User: What is the target, and where does the binder sit?

Expert: It is a UspA domain-containing protein, of the universal stress protein family. The site spans a strand, neighbouring helices and a proline-rich loop near the N-terminus. Nothing here is measured: every structure and outcome is a prediction.

User: The target sequence is: MSETERDPALPPLPPATDQPRIFLAVVDESAEMNLALYYACLRARRTGGRVALLQVIEPGEFQHWMSVGNLMRDEARQEAEKRLQRWAGEVQKLTNQMPILYLRDGNRRDELLALLDEDPSISILVLAASTSGSGPGPLVSALTGKFLSRLRVPLTLVPDNLTEEELASIT

The starting binder, a 64-residue miniprotein, is: MSKKILRRYSDGELQFKIMFKANKKDWIKRGKEKGMSDEEIKEMLKKKRIKWRLAFILYGLARA

Binder Ile18 lies against target Glu81, Leu84, Gln85 and Leu101, while binder Asn23 grazes Gln92. Does Ile18Met with Asn23Leu favour binding or disfavour it?

Expert: Neither, the predictions suggest, so the starting design remains the current lead. Met18 keeps the same partners and Leu23 meets target Leu10, but the binder shifts, and its Trp52 and Phe56 leave target Met98. Gains and losses may cancel.

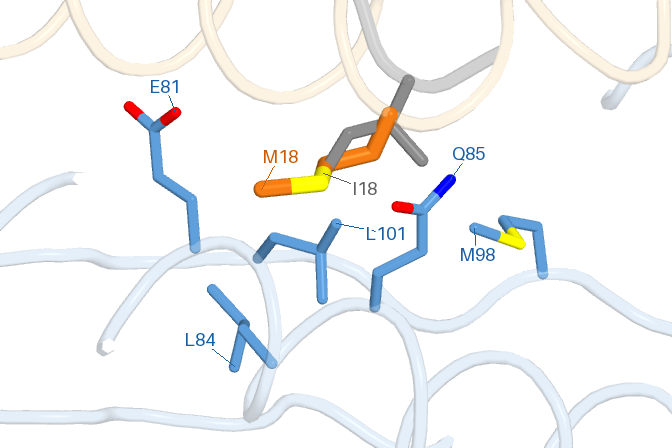
Ile18Met near target Glu81, Leu84, Gln85 and Leu101, with the old side chain gray, the new orange and target residues blue. These views use one predicted model apiece and draw its polar contacts as dashes; only those that persist from model to model count as bonds in the text.

User: Binder Ile50 has no lasting target contact. True or false: Ile50Lys changes binding very little.

Expert: True, as modelled. Lysine finds no steady partner either, which probably explains the tie.

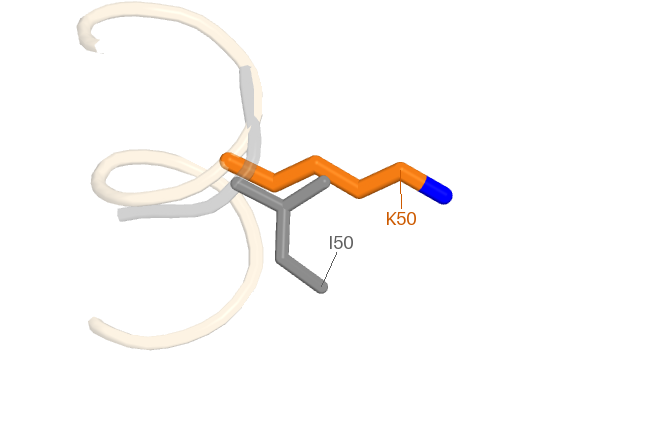
Ile50Lys, with no target residue close enough to draw.

User: Binder Lys17 forms a salt bridge with target Glu81, and Asn23 brushes Gln92. Can a Lys17Gln, Asn23Thr variant out-bind the current lead?

Expert: No, it is predicted to fall far short, with no reliable placement on the target. Neutral glutamine cannot form that salt bridge, and threonine is less suited to helices, but their effects cannot be separated.

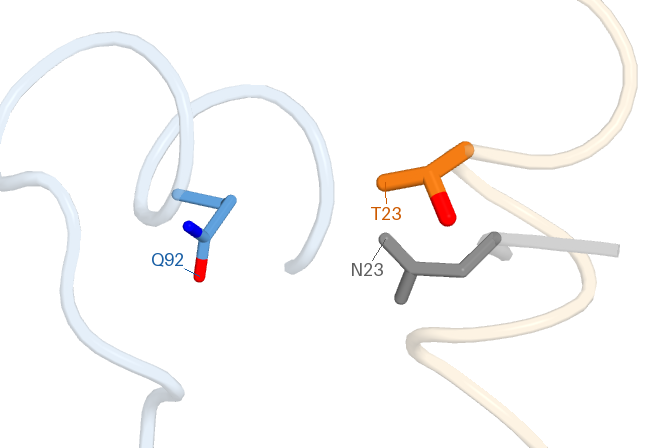
Asn23Thr beside target Gln92.

User: Binder Lys51 has no steady partner, and Tyr59 only skims target Arg50 and Ile100. Do Lys51Arg and Tyr59Trp together help or hurt?

Expert: They help predicted binding, and this variant becomes the current lead. Trp59 rests against target Leu13, Pro14 and Ile100, while Arg51 grazes Asp7 and Leu10. The larger ring plausibly covers that nonpolar patch better, though neither swap is tested alone.

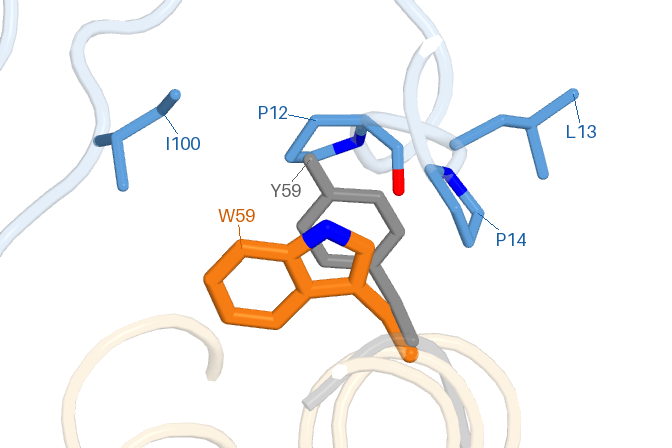
Tyr59Trp among target Pro12, Leu13, Pro14 and Ile100.

User: Binder Leu14 nestles against target Glu81, Leu101, Tyr102 and Leu103, and Asn23 just reaches Gln92. True or false: Leu14Gly with Asn23Gln makes little difference.

Expert: False; predicted binding deteriorates sharply, and no trustworthy pose emerges. Glycine removes a hydrophobic side chain and tends to loosen helices, making it the likelier cause, though both swaps could contribute.

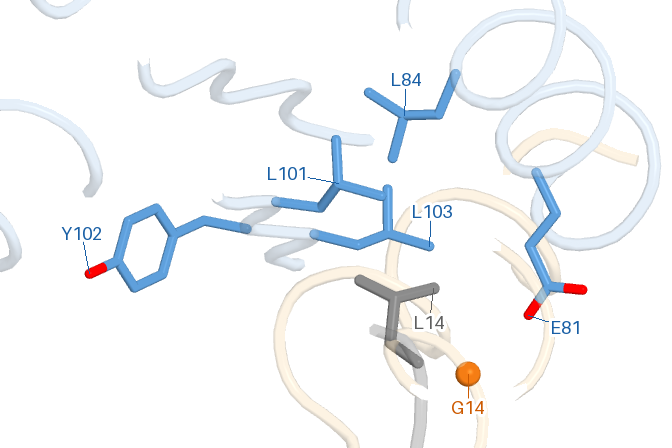
Leu14Gly facing target Glu81, Leu84, Leu101, Tyr102 and Leu103, with the variant laid onto the earlier pose.

User: Binder Lys17 pairs with target Glu81. Can Lys17Arg beat the current lead?

Expert: No, it ties in the predictions. Arginine keeps the salt bridge but sits near the target's like-charged Arg77, and binder Lys48 loses its bridge to Asp7. Either positive side chain seems to serve.

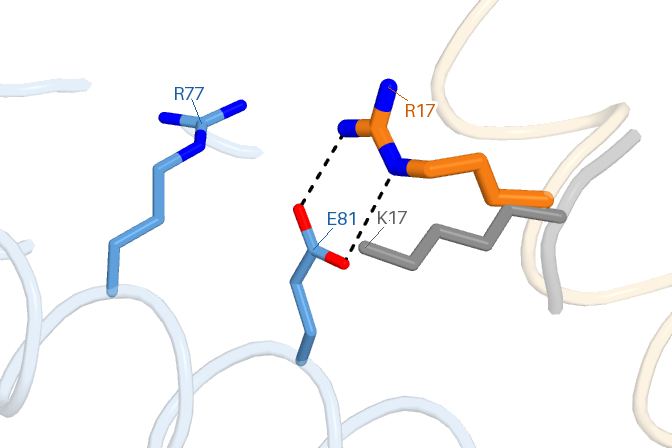
Lys17Arg near target Arg77 and Glu81.

User: Binder Asn23 grazes target Gln92, and Trp27 makes no stable contact. Is Asn23Gln with Trp27Tyr favourable or unfavourable?

Expert: Neither, by the computed result. Tyr27 leans on target Pro8 and Gln23 brushes it, apparently too peripheral to matter. That Gln23 is tolerated here points further toward glycine as the earlier problem.

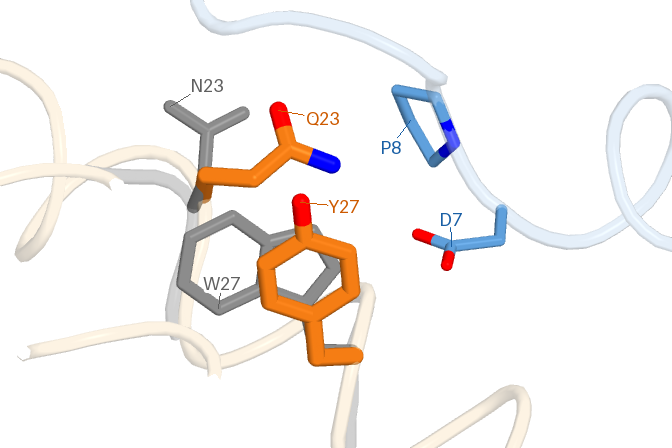
Trp27Tyr and Asn23Gln near target Asp7 and Pro8.

User: Binder Leu14 contacts target Glu81, Leu101, Tyr102 and Leu103. True or false: Leu14Phe leaves binding much the same.

Expert: False; modelled binding is far worse, with no dependable docked position. Phenylalanine is hydrophobic too, so its bulk or flat shape is probably the obstacle.

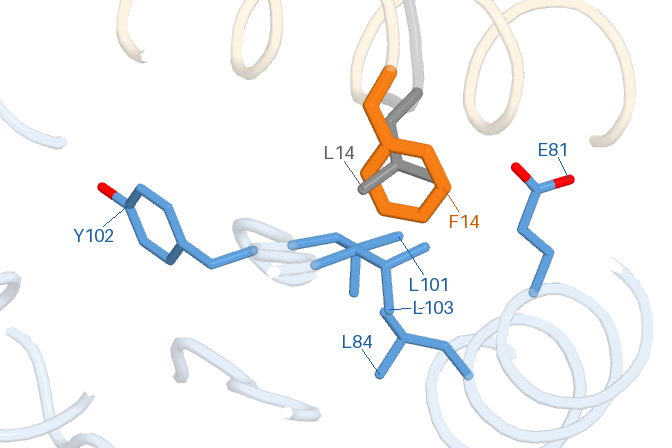
Leu14Phe beside target Glu81, Leu84, Leu101, Tyr102 and Leu103.

User: Binder Ser10 makes glancing contact with target Arg77. Can Ser10Thr outdo the current lead?

Expert: No, a tie is predicted. Threonine has no regular target partner, and the lost touch presumably contributed little.

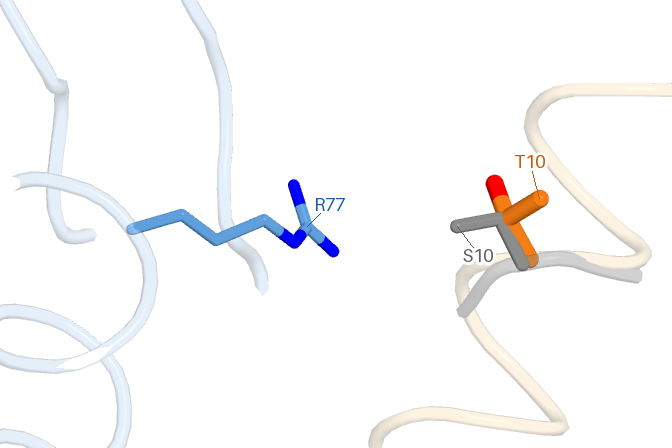
Ser10Thr near target Arg77.

User: Binder Arg7 forms a salt bridge with target Glu118 and lies against the like-charged Arg104. Does Arg7Lys favour binding or disfavour it?

Expert: It favours predicted binding and joins the current lead. Lysine keeps the same partners; elsewhere, binder Ile18 trades target Leu84 for Glu81, and Trp59 loses Pro14. A smaller charged group may fit better beside Arg104, but the contacts don't explain the gain.

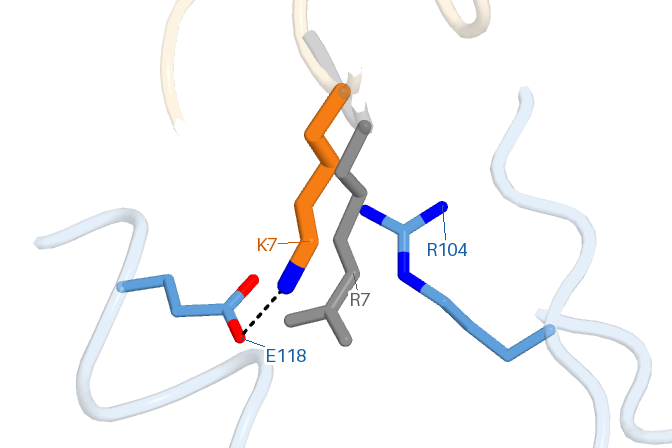
Arg7Lys between target Arg104 and Glu118.

User: Binder Trp52 rests against target Pro8 and Met98. True or false: Trp52Asn hardly affects binding.

Expert: False; expected binding drops steeply. Asparagine holds no steady contact, the binder shifts, its Met19 leaves target Met98 and Pro99, and its Ile18 leaves Glu81. The big ring likely braces the surrounding interface in a way a small polar group cannot.

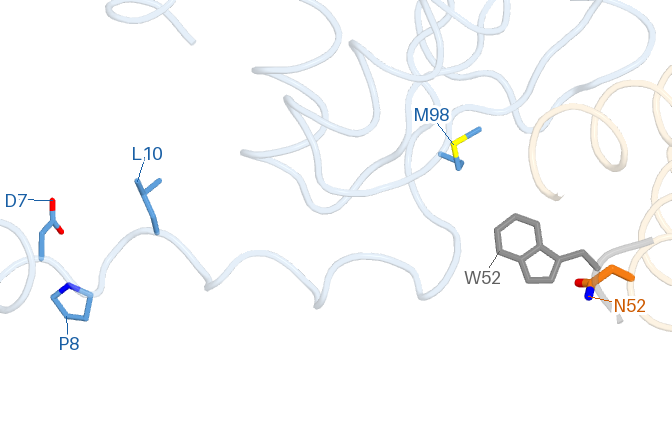
Trp52Asn near target Asp7, Pro8, Leu10 and Met98.

User: With Lys7 in place, binder Leu14 touches target Leu101, Tyr102 and Leu103. Can Leu14Phe out-bind this lead?

Expert: No, predicted binding is plainly weaker. This time the ring finds a place against target Glu81, Leu84, Leu101 and Leu103, but binder Lys7 loses Arg104 and the Glu118 bridge, and binder Asp11 loses Tyr102. Fitting it in seems to cost contacts further along the helix.

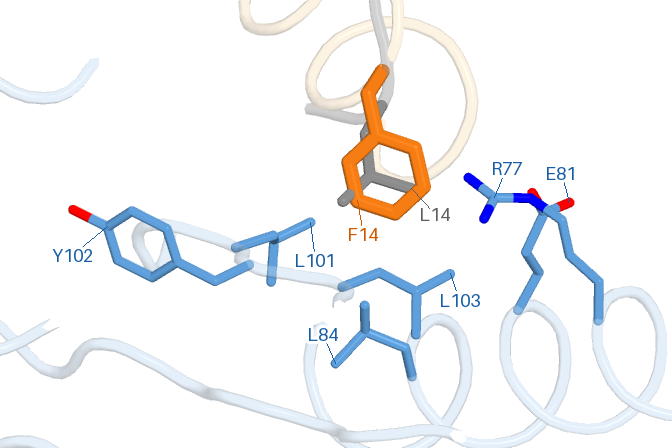
Leu14Phe among target Glu81, Leu84, Leu101, Tyr102 and Leu103.

User: Binder Ala22 only just reaches target Gln85. Does Ala22Val help or hurt?

Expert: It helps, according to the predictions, and enters the current lead. Valine settles against target Gln85 and Gly89. Glycine has no side chain, so it probably leaves a shallow hollow that valine fills.

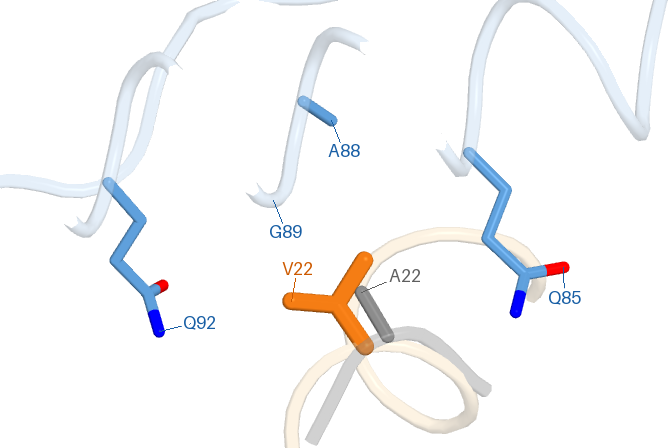
Ala22Val facing target Gln85, Ala88, Gly89 and Gln92.

User: Binder Lys17 bridges to target Glu81, and Asn23 now hydrogen-bonds to Gln92. True or false: Lys17Arg with Asn23Pro changes little.

Expert: False; computed binding is much poorer, and the binder's placement is uncertain. Lys17Arg alone was tolerated in an earlier lead, so proline is the main suspect: it disrupts helices and cannot make that side-chain hydrogen bond.

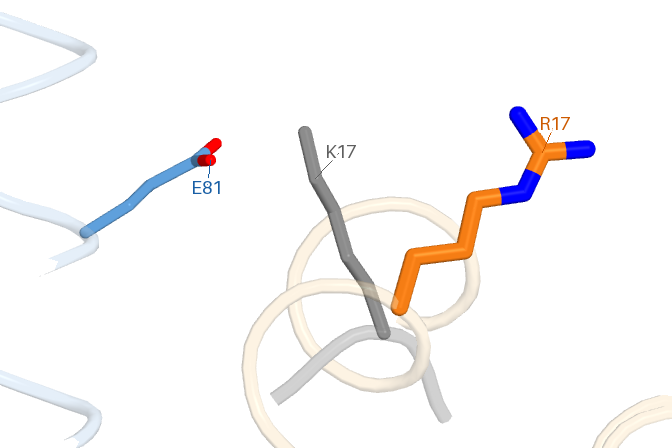
Lys17Arg near target Glu81, with the variant laid onto the earlier pose.

User: Binder Leu14 sits against target Leu84, Leu101, Tyr102 and Leu103, and Trp52 against Pro11 and Met98. Can Leu14Gln with Trp52Leu surpass the current lead?

Expert: No, it is predicted to trail by a wide margin, without a credible pose. One swap puts a polar group on a greasy patch and the other removes a broad ring; either or both could be responsible.

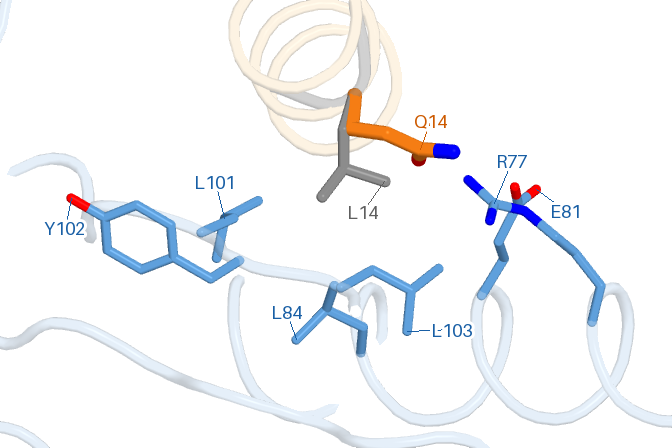
Leu14Gln near target Leu84, Leu101, Tyr102 and Leu103, with the variant laid onto the earlier pose.

User: Binder Val22 touches target Gln85 and Gly89, and Trp59 covers Leu13, Pro14 and Ile100. Do Val22Leu and Trp59Tyr together favour binding or disfavour it?

Expert: They disfavour it in the model. Leu22 adds target Ala88, while Tyr59 keeps Ile100 but exchanges Leu13 and Pro14 for Pro11. Binder Lys17 and Ile18 also lose their close fit against Glu81. Leucine may be too large, or tyrosine too small; this variant cannot say which.

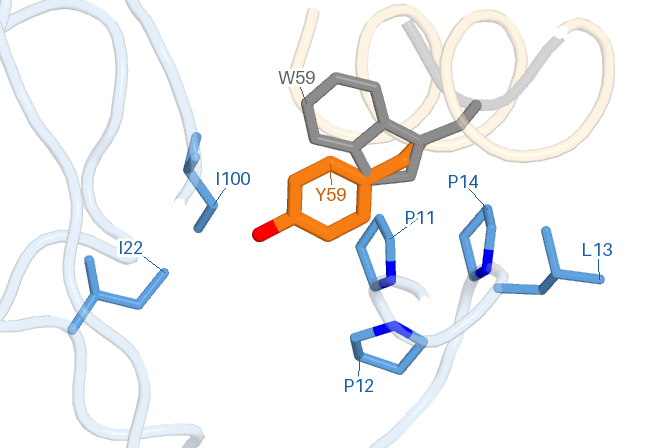
Trp59Tyr near target Pro11, Pro12, Leu13, Pro14 and Ile100.

User: Which design comes out best overall?

Expert: The one carrying Lys51Arg, Tyr59Trp, Arg7Lys and Ala22Val, which is predicted to bind far better than the start, with a confidently modelled interface.

Its sequence is: MSKKILKRYSDGELQFKIMFKVNKKDWIKRGKEKGMSDEEIKEMLKKKRIRWRLAFILWGLARA

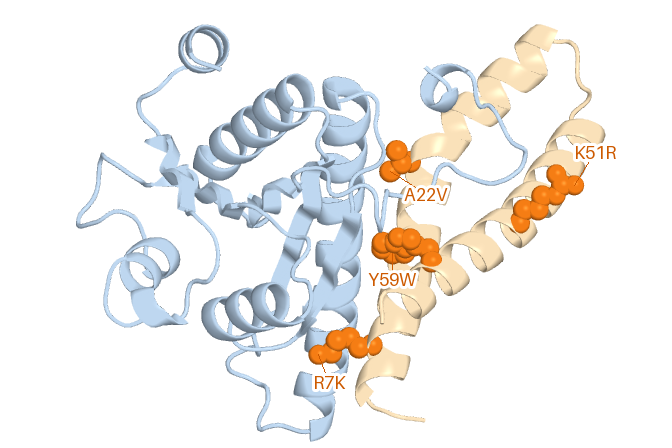
The final complex, with the target pale blue, the binder pale orange and side chains that differ from the start as orange spheres.

User: What does this target want from a binder?

Expert: The predictions favour a first helix with a hydrophobic centre. Binder Leu14 fits against target Leu84 and Leu101 to Leu103, supported by Ile18 and Met19, with a compact valine at 22 over Gly89. Binder Gln15, never swapped, hydrogen-bonds to the backbone of target Pro99 and Leu101.

Around that centre they favour complementary charges: binder Lys7 for target Glu118, lysine or arginine at 17 for Glu81, and the unchanged Asp11 for Arg104. On the second helix they favour large aromatics, with Trp52 and Phe56 over target Pro11 and Met98, and probably Trp59 over Leu13, Pro14 and Ile100.

They argue against phenylalanine at binder position 14 and a small polar residue at 52. Judging from paired swaps, it also seems best to avoid glycine or glutamine at 14, proline at 23 and losing the charge at 17.